How can a small helical protein grip a surface that mixes oily patches with charged side chains? That is the problem posed by this EthD domain-containing protein from Bacillales, where covering nonpolar groups must be balanced against stripping water from polar ones.

Target sequence: MAKMVIMYEEPKDKEKFDEHYFNVHVPLGRNIPNIIKDSVHRVVGSQNTQLNLYLITILEFENMEKLQKAFASPEAKLAEEDGQNFFQYLEKPPIISIID

Starting binder: SRIRQQILEDLEELRAVATEREYPVQFRVLMFTQTLETSDDSNEEALEILENQADFAEDAARGSSRRIRRIIRRIKRRARRLRQ

Predicted complex (target, then binder):
């Protein structure tokens, strides 16, 4: 099992970020091959961090090789390019972790 | 291998030079590094993935500095050598 965990800190403009992210970005991300499960979680509290966490997306894959292949796909490229469209609403880029 | 180590050094340089705004480049550094560290030269699928990652990194860097584009081209050349 392998997962990509994408954490966003509070956007400059929460309403515009949410509008684009959920209506445009999430559908593009769902086109990425090999995803077993995707989920988006609002952060309701944090401790022992200076990060102002807002939203966490988790993409699950069968294994590390399937994850690597997924993010080498043209569908993943399109989702990455769309990130430029909502980056203007963020103060900082997302924090990305790959976990097994 | 020596080529794999050279690519890892290139990726570290790229990570240090690329700005926070160059998020797609930083993402390719993450994916390329992770794929290199979890595979060896006998894994043909991984080598193909690395070439695709290099192509995507080059596209991501079209608006980036000459230094960033130069490092990426070097990574791409070295990735091709791994498949030989």

Every structure and binding effect here is a computer prediction, with nothing measured. Each step mutates the current lead, initially the starting binder.

## Step 1

What happens to binding in the E20D/F27R variant? It likely goes down. Loop residue D20 still meets the target's P93. On binder helix 2, F27 lies against the target's M4, F71 and I96, whereas arginine keeps only I96 of these and reaches E80. Lost nonpolar packing probably outweighs a new hydrogen bond from binder Q53 to the F71 backbone.

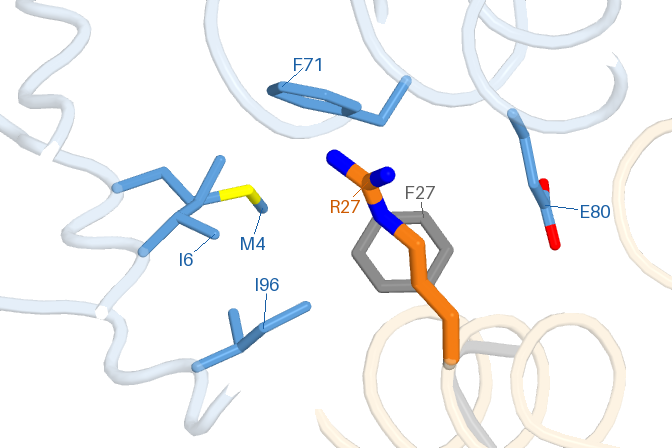
F27R near target M4, F71, E80 and I96, with the old side chain gray, the new one orange and target residues blue. In every panel, a dashed line is a polar contact in that particular model; only those that persist from model to model count as bonds in the text.

## Step 2

What's the verdict on Y23L/M31K/T35I/D59N? Unfavourable, with much weaker predicted binding and no reliable placement on the target. The original residues meet the target's P93, F71, Q68 and K77, respectively. Putting lysine where M31 nestles among L67, F71 and I98 could be especially costly, though any of these mutations may contribute.

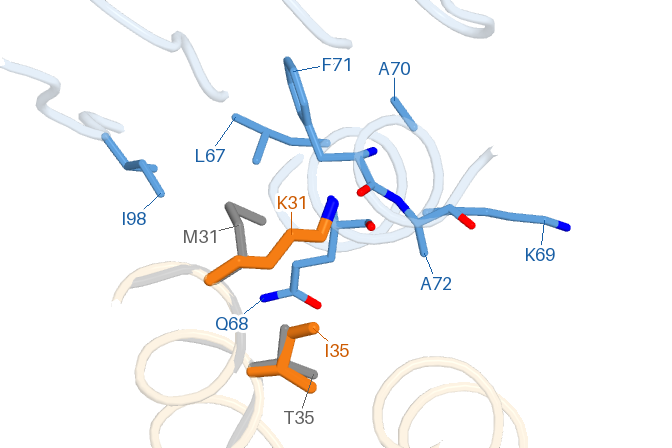
M31K/T35I overlaid on the lead's pose, near target L67, Q68, F71 and I98.

## Step 3

Suppose someone swapped in L30Y/N52F. Would that be an upgrade? No, a large predicted downgrade, with the binding position left uncertain. L30 originally rests on target I98, while N52, on helix 3, only grazes A72. The rings may fit poorly, but there are no dependable new contacts to show why.

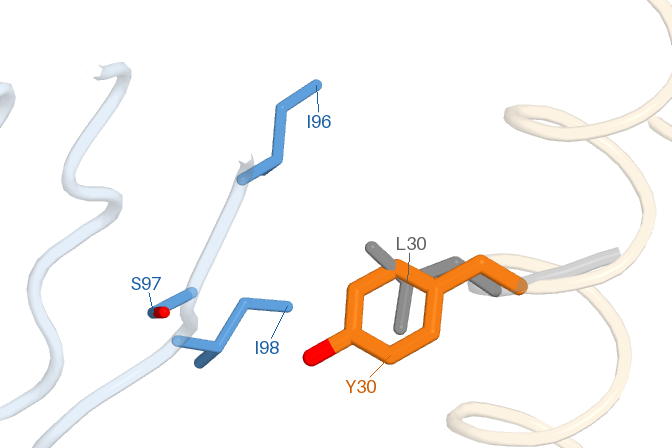
L30Y beside target I96, S97 and I98.

## Step 4

Should P24Y/I49E be avoided? Yes, predicted binding drops. Tyrosine keeps proline's contact with target E80 and adds Q84. At binder position 49, glutamate retains K69 but trades Q68 for A72. Even beside lysine, an acid may be a poor substitute for isoleucine's nonpolar surface.

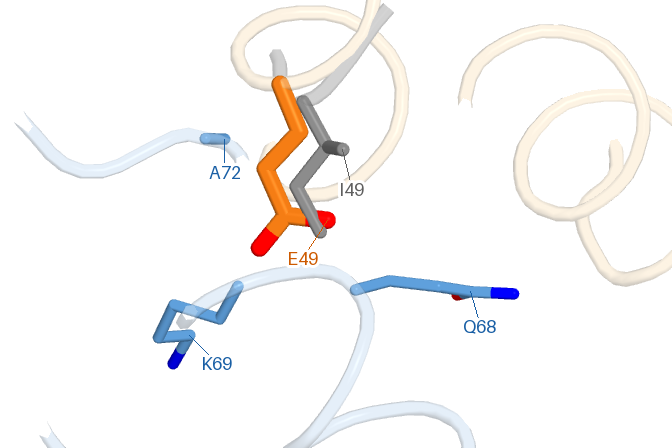
I49E beside target Q68, K69 and A72.

## Step 5

Is E20D/R21S/Q34R/F56R worse at binding than the current lead? Yes, far worse in the prediction, with no convincing arrangement of the complex. The original loop residues touch target P93 and, faintly, F87. Q34 meets M64 and Q68, and F56 covers A72, S73 and K77. The new arginines may bring charge where packing is needed.

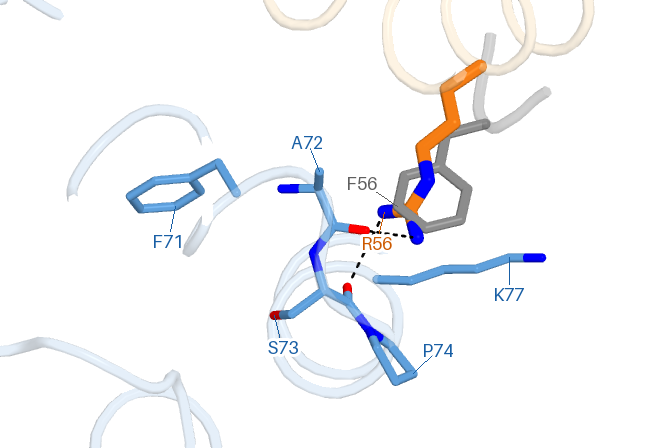
F56R near target A72, S73 and K77.

## Step 6

Judge the T38Y/E45H variant: does binding drop? Yes, it is predicted to. H45 replaces an unfavourable approach to target E65 with a hydrogen bond, but gives up the salt bridge to K69. Y38 leans on M64 instead of hydrogen bonding to Q68, which binder M31 also leaves. The losses apparently outweigh the gains.

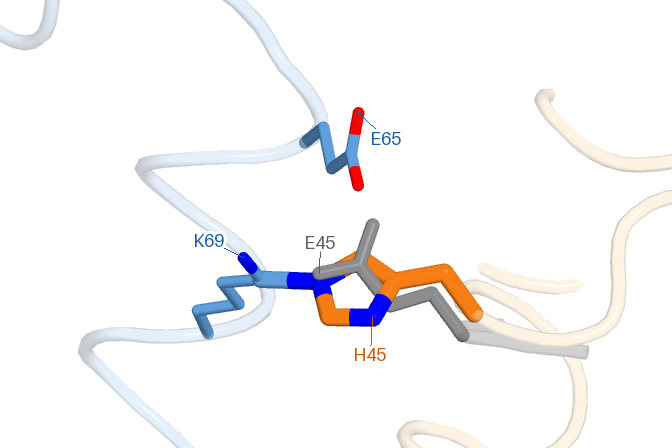
E45H beside target E65 and K69.

## Step 7

What happens to binding with P24G/Q34L? It likely goes up, and this variant becomes the current lead. Leucine gives up glutamine's hydrogen bond to target Q68 but packs against M64, Q68 and now I98, plausibly suiting this oily patch. Glycine only brushes E80, though removing proline could also let helix 2 adjust. Binder T35 slips away from Q68.

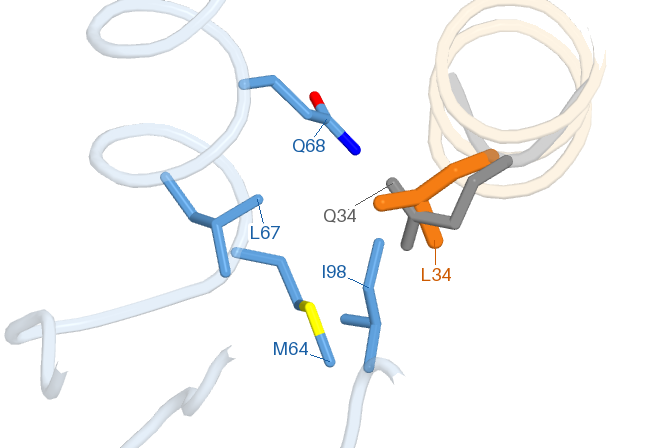
Q34L among target M64, L67, Q68 and I98.

## Step 8

What's the verdict on Y23A/T35V? Unfavourable, with weaker modelled binding. Y23 spans the target's F87 and P93, but alanine reaches only P93. Valine restores packing on Q68, while binder M31 takes over I98 from L34. Losing the ring's broad surface is a plausible cause.

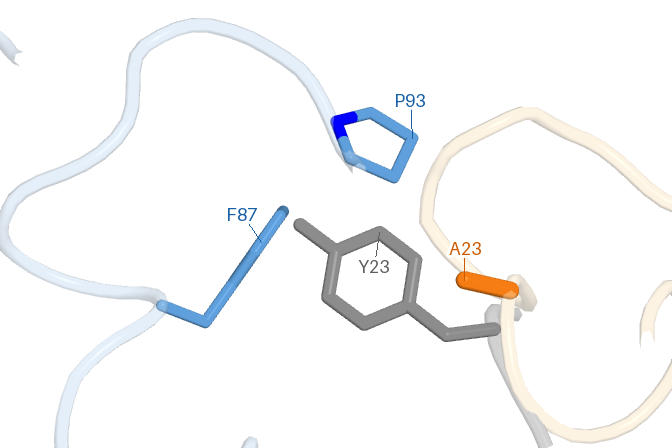
Y23A beside target F87 and P93.

## Step 9

Suppose someone tried T35V/F56H. Would that be an upgrade? No, a predicted downgrade. Valine again settles against target Q68. Histidine keeps A72 and K77 but loses S73, suggesting that this smaller, more polar ring covers the target helix less well than phenylalanine.

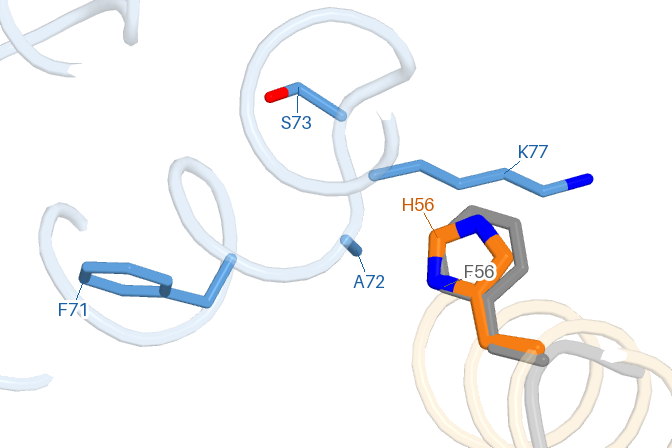
F56H beside target A72, S73 and K77.

## Step 10

Should Y23A/I49V be avoided? Yes, computed binding falls. Valine retains isoleucine's partners, the target's Q68, K69 and A72, while A23 loses F87 and scarcely reaches P93. Together with step 8, this suggests that position 23 needs a substantial side chain.

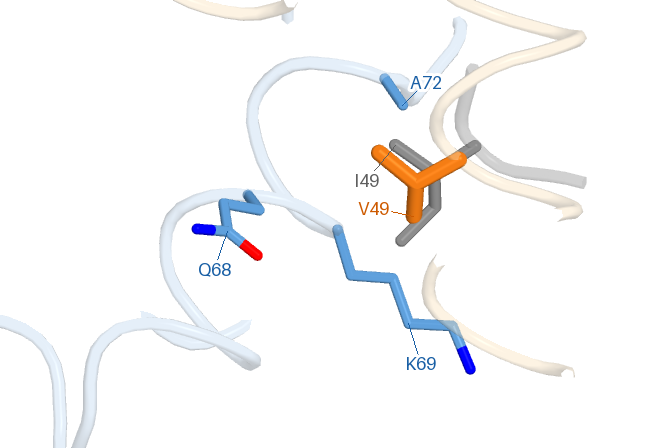
I49V beside target Q68, K69 and A72.

## Step 11

Is Y23R/F27I/R28N/F56L worse than the current lead? Yes, predicted binding is far worse, and the model cannot place the binder with confidence. Gone are the rings that cover target F87, M4 and A72, along with R28's salt bridge to E80 and hydrogen bond to the F71 backbone. Together, these changes may remove too much support.

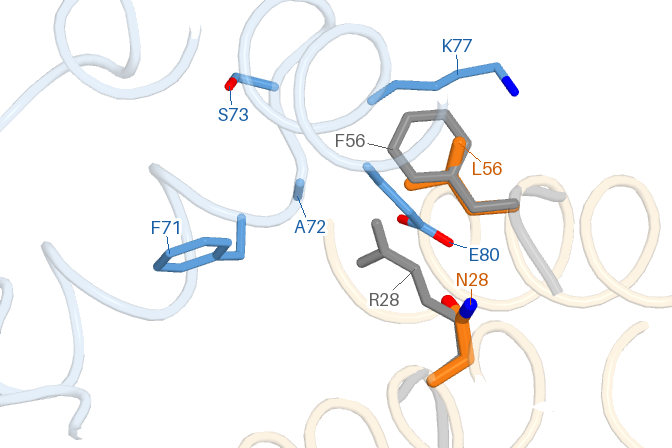
F56L/R28N overlaid on the lead's pose, near target F71, A72, K77 and E80.

## Step 12

Judge F32M/L34E/T38D/F56H: does binding drop? Yes, sharply, in the prediction. Position 32 has no lasting target contact either way. E34 loses M64 and only skims Q68 and I98, as might be expected of a charge on an oily patch. D38 trades the Q68 hydrogen bond for contact with M64, and H56 loses S73, though it bonds to the A72 backbone.

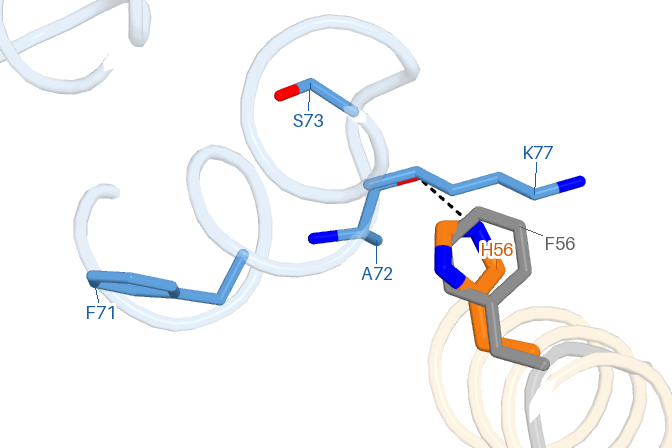
F56H near target F71, A72, S73 and K77.

## Step 13

What happens to binding with T35H/D59N? It likely goes down a long way. Histidine gains a hydrogen bond and packing with target Q68, while neutral N59 loses the salt bridge to K77. Removing that charge may hurt, but the contacts hardly explain so large a fall.

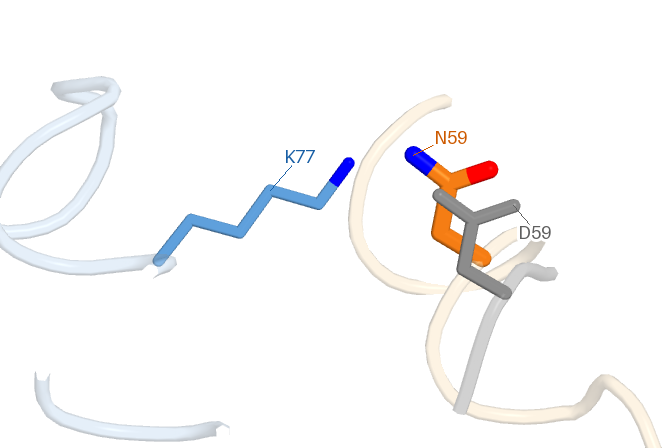
D59N beside target K77.

## Step 14

What's the verdict on Y23W/E45D? Neutral, with predicted binding about unchanged, so the current lead stays. Tryptophan keeps target F87 and exchanges P93 for G83 and P94. The shorter D45 loses the K69 salt bridge and sits near negatively charged E65. These effects may be small or may cancel.

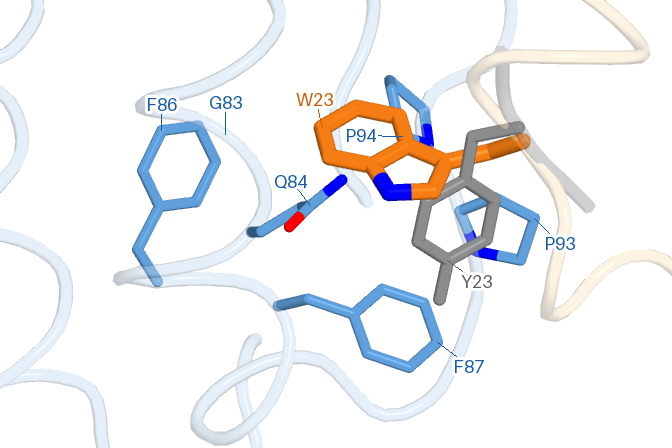
Y23W near target G83, F87, P93 and P94.

## Step 15

Suppose someone introduced R28Y/Q53L. Would that be an upgrade? Yes, a large predicted upgrade, and both mutations carry forward. Y28 packs against target E80, giving up arginine's salt bridge and its hydrogen bond to F71. L53 rests on A72, whereas glutamine only grazed Q68. New hydrogen bonds link the binder's G24 backbone to E80 and its N52 to the A72 backbone, suggesting a snugger fit from the pair.

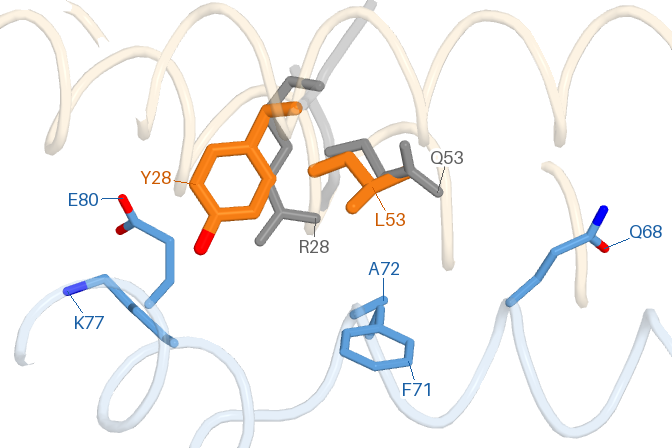
R28Y/Q53L near target Q68, F71, A72 and E80.

## Step 16

Should Y23M/L30W/N52Y/L53W be avoided? Yes, expected binding drops. M23, W30 and W53 all touch more of the target, adding Q84, S97 and F71, respectively, among others. However, Y52 loses the bond to the A72 backbone, binder M31 leaves Q68 and F71, and L34 leaves M64. The extra bulk may be displacing well-seated neighbours.

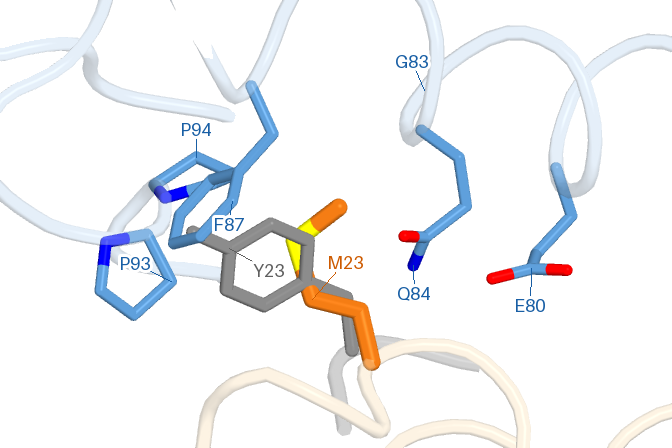
Y23M near target G83, Q84, F87 and P93.

## Step 17

Is F32M/T35V/T38D/I49Y worse than the current lead? No, it is predicted to bind better and becomes the lead. Y49 keeps isoleucine's partners and adds packing and a hydrogen bond with target E65. V35 packs on Q68, D38 preserves the hydrogen bond to it, and M32 makes no lasting contact. Binder E45 loses its K69 salt bridge, and M31 leaves Q68. Tyrosine is a plausible contributor, but the other mutations all appeared earlier in weaker variants, so context may matter too.

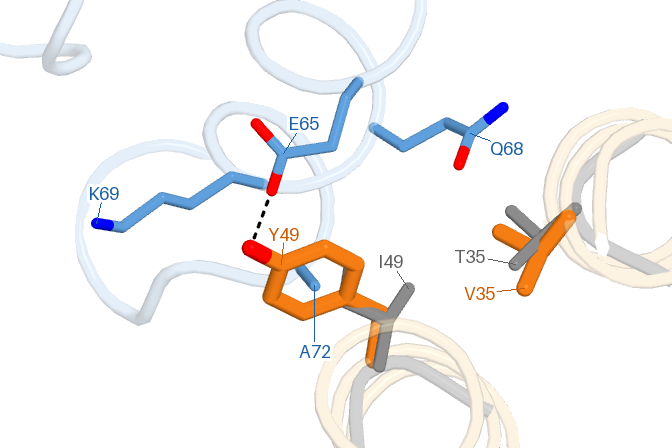
I49Y/T35V beside target E65, Q68, K69 and A72.

## Step 18

Judge N52K/D59E: does binding drop? No, it is predicted to hold roughly steady, and neither mutation is kept. K52 still touches target A72 but loses the backbone hydrogen bond. E59 stays against K77 without the salt bridge, and binder Y28 now reaches K77 too. Neither lost bond seems indispensable here.

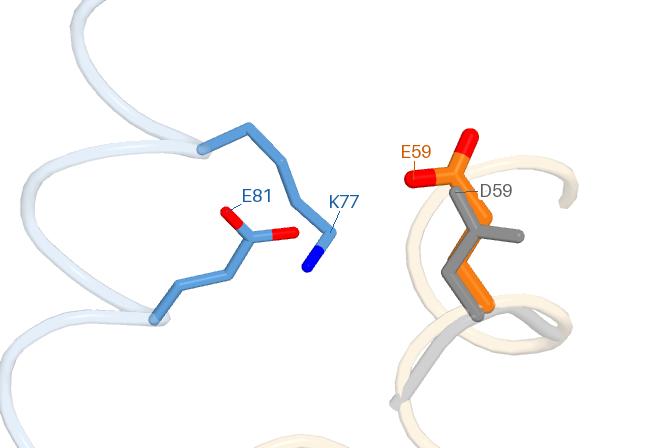
D59E near target K77 and E81.

## What this target wants

The best design comes from step 17 and carries P24G/R28Y/F32M/Q34L/T35V/T38D/I49Y/Q53L. Its interface is confidently modelled, with far better predicted binding than the start.

Final binder: SRIRQQILEDLEELRAVATEREYGVQFYVLMMTLVLEDSDDSNEEALEYLENLADFAEDAARGSSRRIRRIIRRIKRRARRLRQ

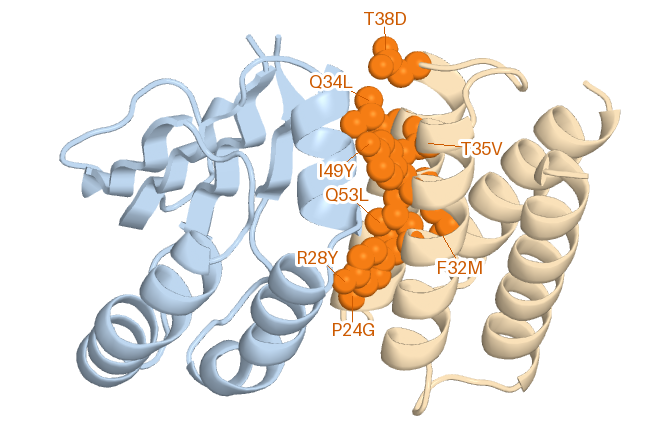
The final complex, with the target pale blue, the binder pale orange and changed side chains as orange spheres.

The predictions favour nonpolar packing along binder helix 2: F27 against the target's M4, F71 and I96, L30 against I96 and I98, M31 against F71, and L34 against M64, Q68 and I98. Position 23 suits a large ring beside F87, and Y28, alongside tiny G24, covers E80.

On helix 3, they favour Y49 reaching E65, L53 on A72 and F56 across A72, S73 and K77. Polar support comes from a hydrogen bond between position 38 and target Q68, and from an acid at 59 near K77, although individual salt bridges appear negotiable.

Predicted binding is weaker in variants with charges at binder positions 27, 31, 34, 49 or 56, alanine at 23, histidine at 56, asparagine at 59, or large rings at 30 and 52 together. Because mutations always come in groups, these preferences remain inferences.